Q: The target is a bacterial bifunctional deaminase-reductase C-terminal domain-containing protein from Thermoproteota.

Target sequence: MRAVGARPYTVIFSTATVDGRIASSTGYSMLSCSYDLTRLRLLRGAAEAVMVGASTVLLDNPSLRKRLEPRSDRYYRVVVDGRLRIHEDLRLLREPGPPVIVFTATRDPEKIRRLESRGARVHLVGDDGVIDLGEAMRILVTVYGVRRLLVEGGGVLNYSMLREGLVDELRVTYTPYVFAAGRSVVDDPEARGFATTSESPRLRLVCMEKCPCGNCVHAAYRVESTCCPPASGPYIEPCLSQKLRGLTTRAEQLYEW

Starting minibinder: GFEELSPEAKEVLEMKPTPAGQEGIKEVQALVQNPDIKTNEQIVNGAFAILDKLLKKYDKKVVIVTLRYLVDLHYEQNDEVLKQVFDKLDSLE

A model of the two together, with the target as the first chain:
């Protein structure tokens, strides 16, 4: 039997406006309804790690905690920070919680030491601020045993992961708003992107469903243009509408012991 | 292939939303999106108003569980709001 690849099975999840914006020009990003937030918790619950870019961490100061019972005991909070911009006073480092992994491409021994003093596990992957995402994915599998990865953006991290062929699913919730400007679900900071449909990663629609809120659409795509096979297969159902319809009944069951 | 759904996931697939849950979702969403509510004190007072409204119409146990979940869900990053609302909910049962 052939060995599986040295990268996790990877799902990107983003919540956006109808026109594909995850935040407005002023940084406003309060797009999710209760059902969409529950969708995120279900995805985190099925994953063994959540990964975000440094810009998302600096803007939102998130905890990235699981809030639903996990299918696995393993859960890491991963930050991709090519220029090592995060600091030791962020919530995910100051507050108790699942272990934090930082991937950087910047040699700054003093700052690395400060992050490590807060319990962060810092890895140098790449050079001159440019992350080697392939090596980062290999470390997640081989050092940390991560087989199921959730990427929560932002748009630049999503672009880099897709361009490198490291993504197995792209999931987007489209909410009933239009921003017309601001940050995109997938965003090339050089404004070049994928120039034609032949340059685009190939996507296959595996689920499209109306949210129980009545106003959102959830789309799940399989990404068929990948660099290499993942370490595992799919870890969550493409269509979640039945789980979301039971939101408040399920909440009672999840919070009773 | 896909891993099998958790027992919790399978059970949810067969469930229907409750009337208290549907109303709670709408009320909490309106609180979150209200531009006049800016401070933690205003958020907590808004949550208490929702609690009182729902208690007039629905079973207390269902309302407490519903609001605990929805407030945790929408205000996950705000420990002060969570503490004050959860303390109130705990005081009821």
């Amino acid at each position: 039997m052939r060995a599986v690849g040295a990268r996790p099975y990877t799902v990107i999840f983003s919540t956006a406006t109808v026109d594909g914006r995850i935040a407005s020009s002023t940084g406003y990003s309060m797009l999710s309804c209760s059902y969409d937030l529950t969708r995120l918790r279900l995805l985190r619950g099925a994953a063994e790690a959540v990964m975000v870019g440094a810009s998302t961490v600096l803007l939102d100061n998130p905890s990235l905690r699981k809030r639903l019972e996990p299918r696995s005991d393993r859960y890491y909070r991963v930050v991709v920070d090519g220029r090592l911009r995060i600091h030791e006073d962020l919530r995910l480092l100051r507050e108790p919680g699942p272990p934090v992994i930082v991937f950087t491409a910047t040699r700054d021994p003093e700052k690395i030491r400060r992050l490590e003093s807060r319990g962060a596990r810092v890895h140098l992957v790449g050079d001159d601020g440019v992350i080697d995402l392939g090596e980062a994915m290999r470390i997640l599998v081989t050092v940390y045993g991560v087989r199921r990865l959730l990427v929560e953006g932002g748009g630049v991290l999503n672009y880099s992961m897709l361009r490198e062929g490291l993504v197995d699913e792209l999931r987007v919730t489209y909410t009933p708003y239009v921003f017309a400007a601001g940050r995109s679900v997938v965003d090339d900071p050089e404004a070049r992107g994928f120039a034609t449909t032949s340059e685009s990663p190939r996507l296959r629609l595996v689920c499209m469903e109306k949210c129980p809120c009545g106003n959102c659409v959830h789309a799940a795509y399989r990404v068929e243009s990948t660099c290499c096979p993942p370490a595992s297969g799919p870890y969550i159902e493409p269509c979640l509408s039945q789980k979301l319809r039971g939101l408040t009944t399920r909440a009672e069951q999840l919070y009773e012991w | 292939g896909f891993e099998e759904l958790s027992p919790e996931a399978k059970e949810v697939l067969e469930m229907k939303p409750t009337p208290a849950g549907q109303e709670g979702i709408k009320e909490v969403q309106a609180l979150v999106q209200n531009p006049d509510i800016k401070t933690n004190e205003q958020i907590v007072n808004g949550a208490f108003a929702i609690l009182d409204k729902l208690l007039k119409k629905y079973d207390k146990k269902v309302v407490i569980v519903t609001l605990r979940y929805l407030v945790d869900l929408h205000y996950e990053q705000n420990d002060e709001v969570l503490k004050q609302v959860f303390d109130k909910l705990d005081s009821l049962e």

All structures and binding effects here are computed rather than measured, so they may be mistaken.

Q: What does E8->M do in the binder's first helix?

A: Predicted binding is essentially unchanged, so the starting design remains the parent. E8 only grazes the target's L254, and methionine finds no lasting partner, which suggests this position contributes little.

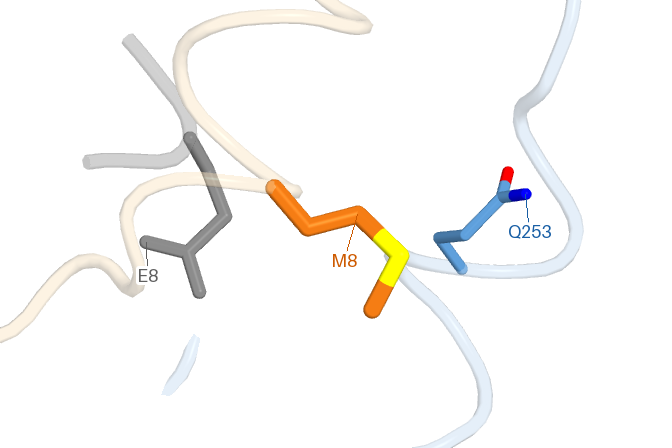
E8->M near target Q253, with the old side chain gray, the new one orange and target residues blue. Each close-up shows one of several predicted models, with close polar atoms joined by dashes; the text goes by what most predictions agree on, which may be fewer bonds.

Q: And V65->G, in the fourth helix?

A: The variant is predicted to bind about as tightly, and the parent stays. Valine rests against the target's E252, while glycine just brushes Y255 as the binder repositions. That valine contact seems dispensable.

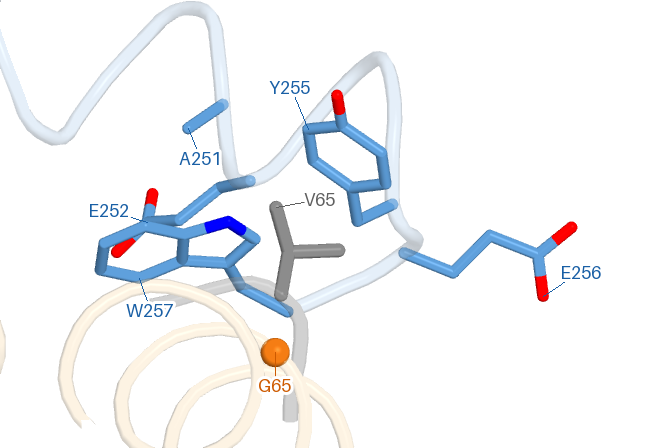
V65->G beside target E252 and Y255.

Q: What about L73->H with H74->R, further along that helix?

A: The pair is predicted to bind far more weakly. In the parent, L73 lies against the target's S34, L37 and R41, and H74 hydrogen-bonds to S34 and touches L37. The variant has no reliable placement. Losing leucine's nonpolar surface could matter, as could bringing a positive charge near the target's arginines, but the effects cannot be separated.

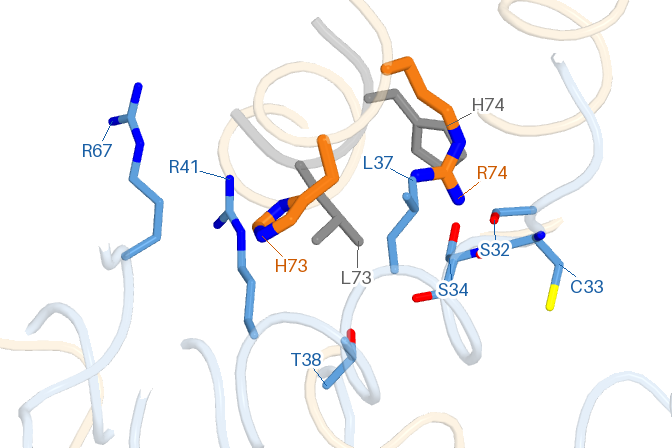
L73->H and H74->R overlaid on the parent's pose, near target S34, L37 and R41.

Q: How do L5->A, M15->F and E76->Q fare together?

A: They are predicted to bind more weakly and are dropped. Loop position 5 has no stable contact either way. In the first helix, M15 touches the target's T249, R250 and Q253, whereas F15 makes a backbone hydrogen bond with G246. Loop residue E76 forms salt bridges with the target's R41 and R44, which neutral glutamine cannot keep. That lost charge is a plausible cause, though untested alone.

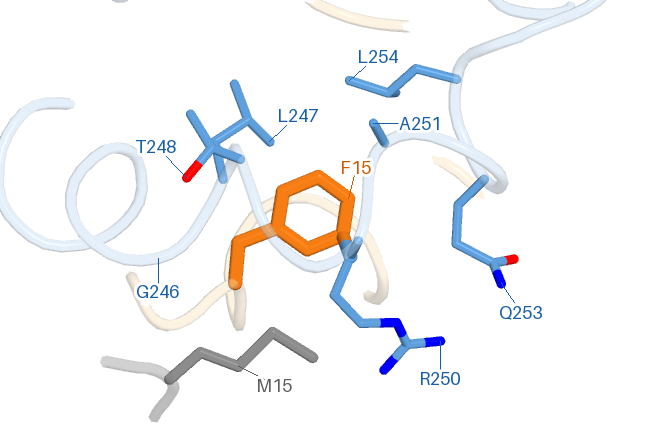
M15->F near target G246, R250 and Q253, with the old binder overlaid on the new pose.

Q: What follows from V32->L, D72->R and H74->F?

A: Much weaker binding is predicted, with no dependable bound structure. V32, in the second helix, only skims the target's M30. D72, however, forms salt bridges with the target's R41 and R67, where an arginine would probably be repelled. Phenylalanine also cannot reproduce H74's hydrogen bond to target S34. Either loss could contribute.

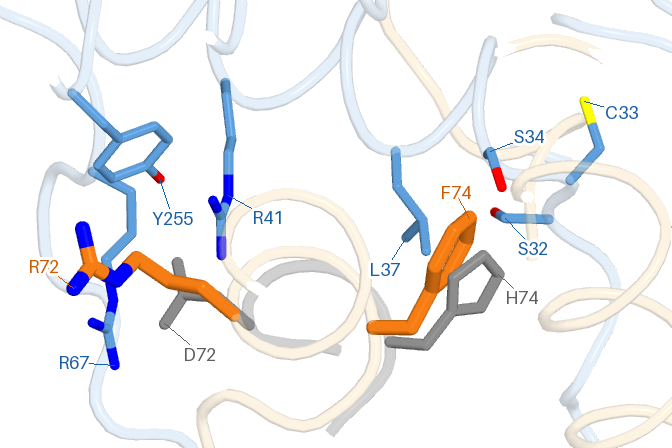
D72->R and H74->F overlaid on the parent's pose, near target S34, R41 and R67.

Q: Suppose the replacements are L73->Y and L82->R?

A: This variant is predicted to bind far more weakly, and its position on the target is uncertain. Tyrosine may be too bulky or polar for leucine's place against target S34, L37 and R41. L82, in the fifth helix, has only marginal contact with the target's R67, but an arginine there could repel it or disturb the binder's fold.

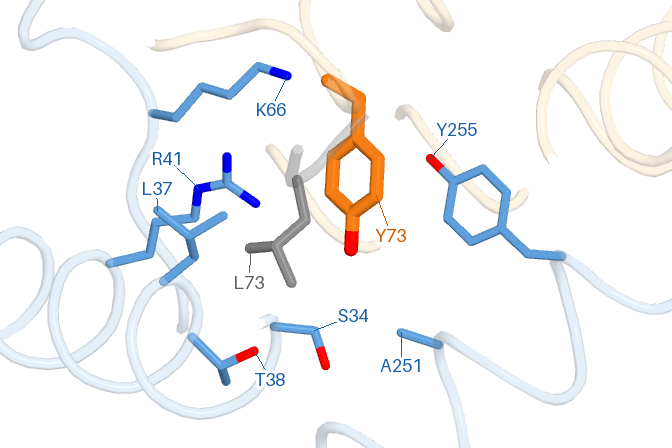
L73->Y among target S34, L37, T38 and R41.

Q: What happens with L13->E, P17->K and L73->R?

A: The design is predicted to bind much more weakly, so the starting sequence is still the parent. In the first helix, L13 lightly touches the target's Q242 and K243, and P17 sits against R245. No convincing complex emerges for the variant. Every replacement of L73 so far accompanies a large loss, suggesting that the spot beside target L37 prefers leucine, although other replacements always come with it.

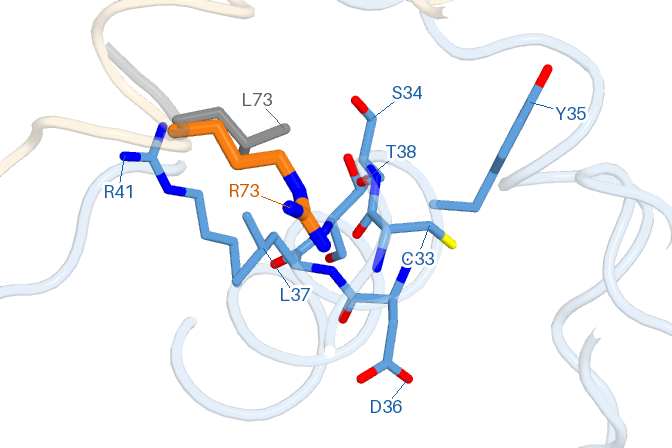
L73->R overlaid on the parent's pose, near target S34, L37 and R41.

Q: And Q77->D alone, in the loop after the fourth helix?

A: It is predicted to bind more tightly and becomes the parent. Glutamine touches the target's P62 and hydrogen-bonds to R91 and the backbone of S63. Aspartate keeps the P62 and S63 backbone contacts, adds a hydrogen bond to the S63 side chain, and nestles against R91 with a backbone hydrogen bond. A short, negative side chain appears to suit this polar site beside an arginine. The binder also moves, so its Q33 bonds to the target's M30 backbone while its E76 loses some contact with R67.

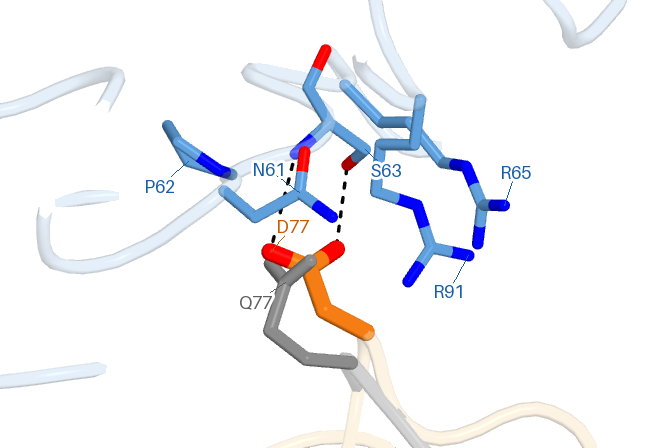
Q77->D beside target P62, S63 and R91.

Q: What comes of E4->L, Q29->T and D77->S?

A: The set is predicted to bind more weakly and is not kept. Loop position 4 trades a glancing contact with the target's P70 for packing against R148. In the second helix, Q29 loosely borders target L31 through S34 and Y177, while threonine only brushes S34. S77 hydrogen-bonds to the target's R91 but loses aspartate's charge and its hold on P62 and S63. That may explain the decline, though the binder's contacts with target M30 also disappear.

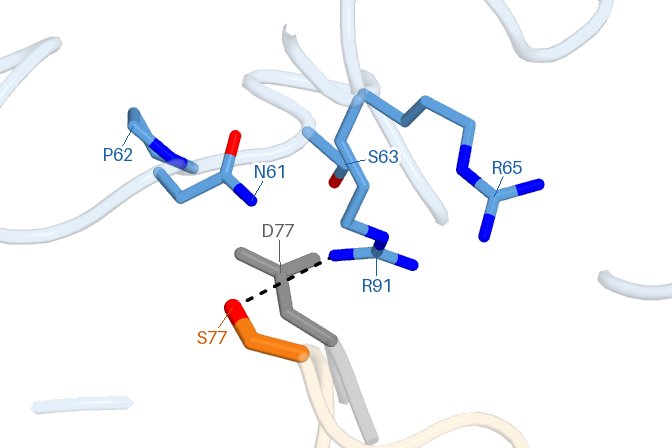
D77->S beside target P62, S63 and R91.

Q: How about E3->R, L13->Q and R68->F?

A: Weaker binding is predicted, and the parent stays. Positions 3 and 13 lose faint contacts, with the target's R148 and with K243 and G246 respectively. In the fourth helix, R68 grazes target Y255, whereas phenylalanine lies against W257. The binder's V32 also leaves target M30. These modest changes do not clearly explain the result.

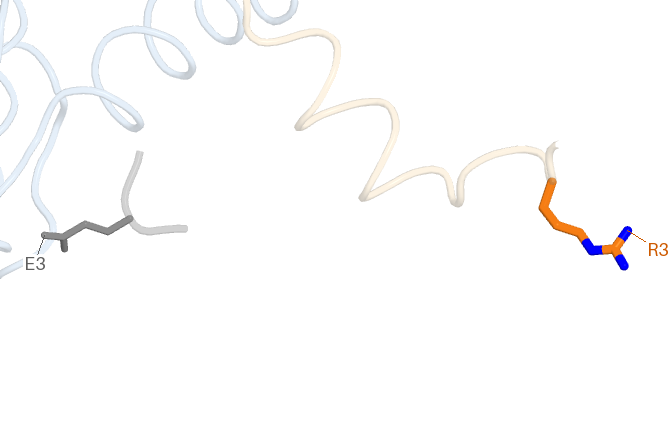
E3->R with the old binder overlaid on the new pose and no target residue close enough to draw.

Q: What does P17->F do by itself?

A: It is predicted to bind far more weakly and is set aside. Proline sits loosely among the target's Y35, R245, T248 and T249, and the phenylalanine variant has no trustworthy docking position. The large ring may not fit with this parent's neighboring residues, but the contacts leave the cause open.

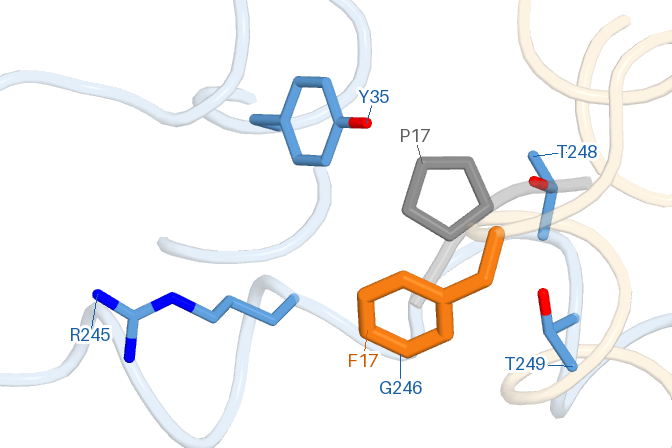
P17->F overlaid on the parent's pose, near target Y35, R245 and T249.

Q: And V12->A with M15->N, both in the first helix?

A: This pair is predicted to bind more tightly, making it the new parent. V12 grazes the target's G246 and A251, while alanine has no persistent contact. M15 leans on target T249, while asparagine only skims R245, G246 and R250. The contacts do not account for the gain. Smaller side chains might let the helix settle differently, but neither replacement can be credited alone.

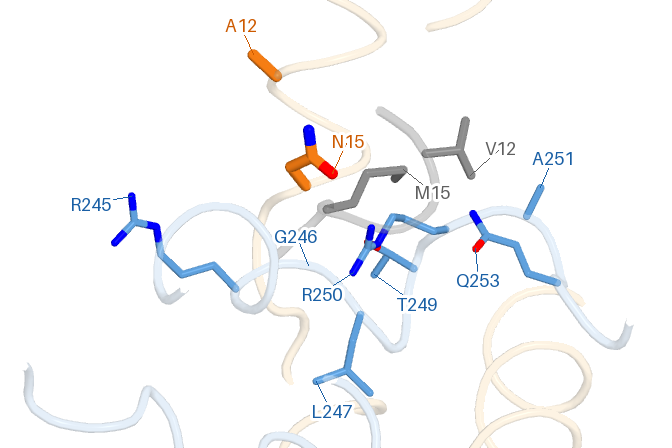
V12->A and M15->N near target R245, G246, T249 and R250.

Q: What is the outcome of E3->D, K16->M and P17->F?

A: Together they are predicted to bind more tightly, and all are carried forward. E3 has no regular partner in the parent, but D3 forms a salt bridge with the target's K243. K16's backbone hydrogen bond to target T249 gives way to one from M16 to Y35, and methionine also rests against S34 and Y35. Where proline just brushes target R245, F17 lies against Y35, P212 and L244, a largely nonpolar patch suited to an aromatic ring.

The same phenylalanine fares badly in the earlier parent, so its effect depends on context. The changes at 12, 15 and 16 may let the helix accommodate it.

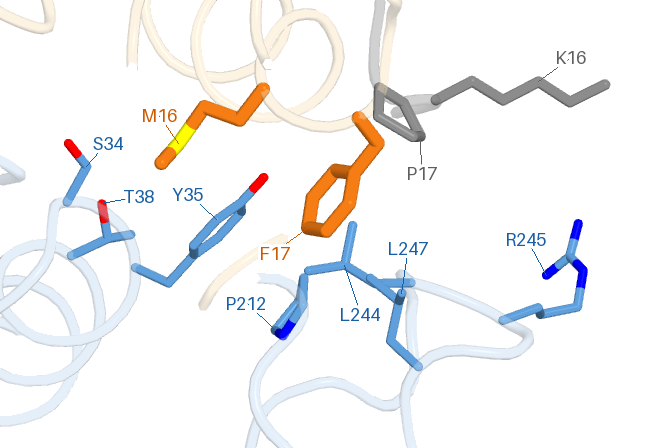
K16->M and P17->F against target S34, Y35, P212 and L244.

Q: What about E4->D, F17->K and D79->E?

A: Predicted binding holds about level, so the parent is retained. Position 4 has only slight contact either way, moving from the target's P70 and R71 to E69. K17 gives up the ring's packing but hydrogen-bonds to the target's R245 backbone. In the fifth helix, E79 loses aspartate's salt bridge with target R65 and stays near the like-charged E95. Gains and losses may cancel, and phenylalanine is apparently not essential at 17.

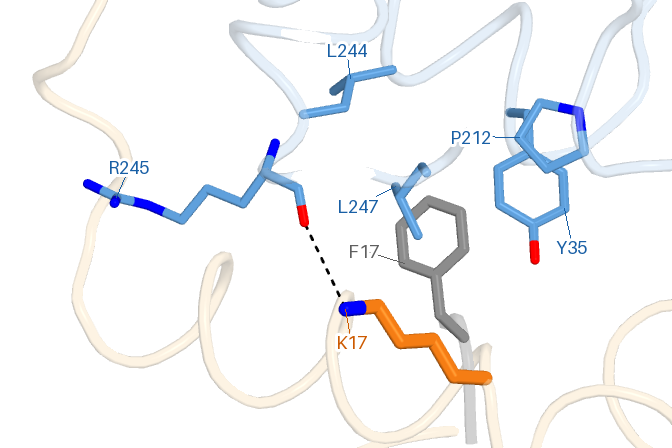
F17->K near target Y35, P212, L244 and R245.

Q: Which design comes out best overall?

A: The one carrying E3->D, V12->A, M15->N, K16->M, P17->F and Q77->D. It is predicted to bind far more tightly than the starting design, with a confidently modelled interface.

Final sequence: GFDELSPEAKEALENMFTPAGQEGIKEVQALVQNPDIKTNEQIVNGAFAILDKLLKKYDKKVVIVTLRYLVDLHYEDNDEVLKQVFDKLDSLE

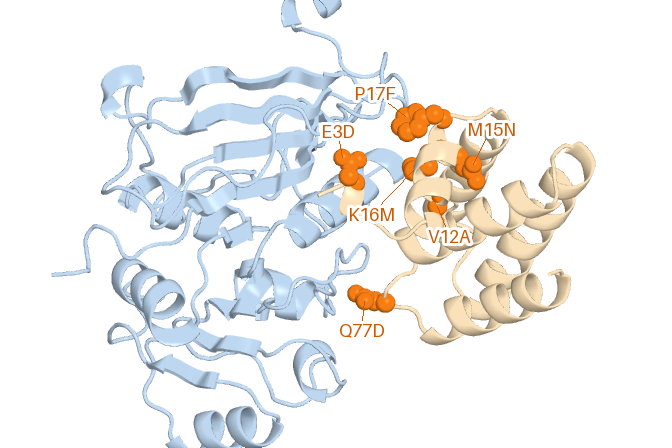
The whole final complex, with the target pale blue, the binder pale orange and side chains that differ from the start as orange spheres.

Q: What does this target want from a binder?

A: The predictions favor acidic side chains facing its arginines: binder D72 against R41 and R67, E76 against R41 and R44, and D77 beside S63 and R91. Aspartate at 77 has the clearest support, since it improves predicted binding on its own.

Along the target helix running through S34, L37 and T38, they favor keeping the binder's nonpolar L73 and hydrogen-bonding H74, with Y69 bonding to T38. Smaller residues at binder positions 12 and 15 are favored as a pair. On that background, M16 and F17 cover the target's Y35 and D3 pairs with K243, while positions 8 and 65 appear tolerant.

The predictions argue against removing or reversing the charges at 72, 76 and 77, and against bulky or polar substitutes for L73 or replacing H74, although that evidence comes from combined replacements. They also warn against adding a large ring at 17 without the accompanying changes.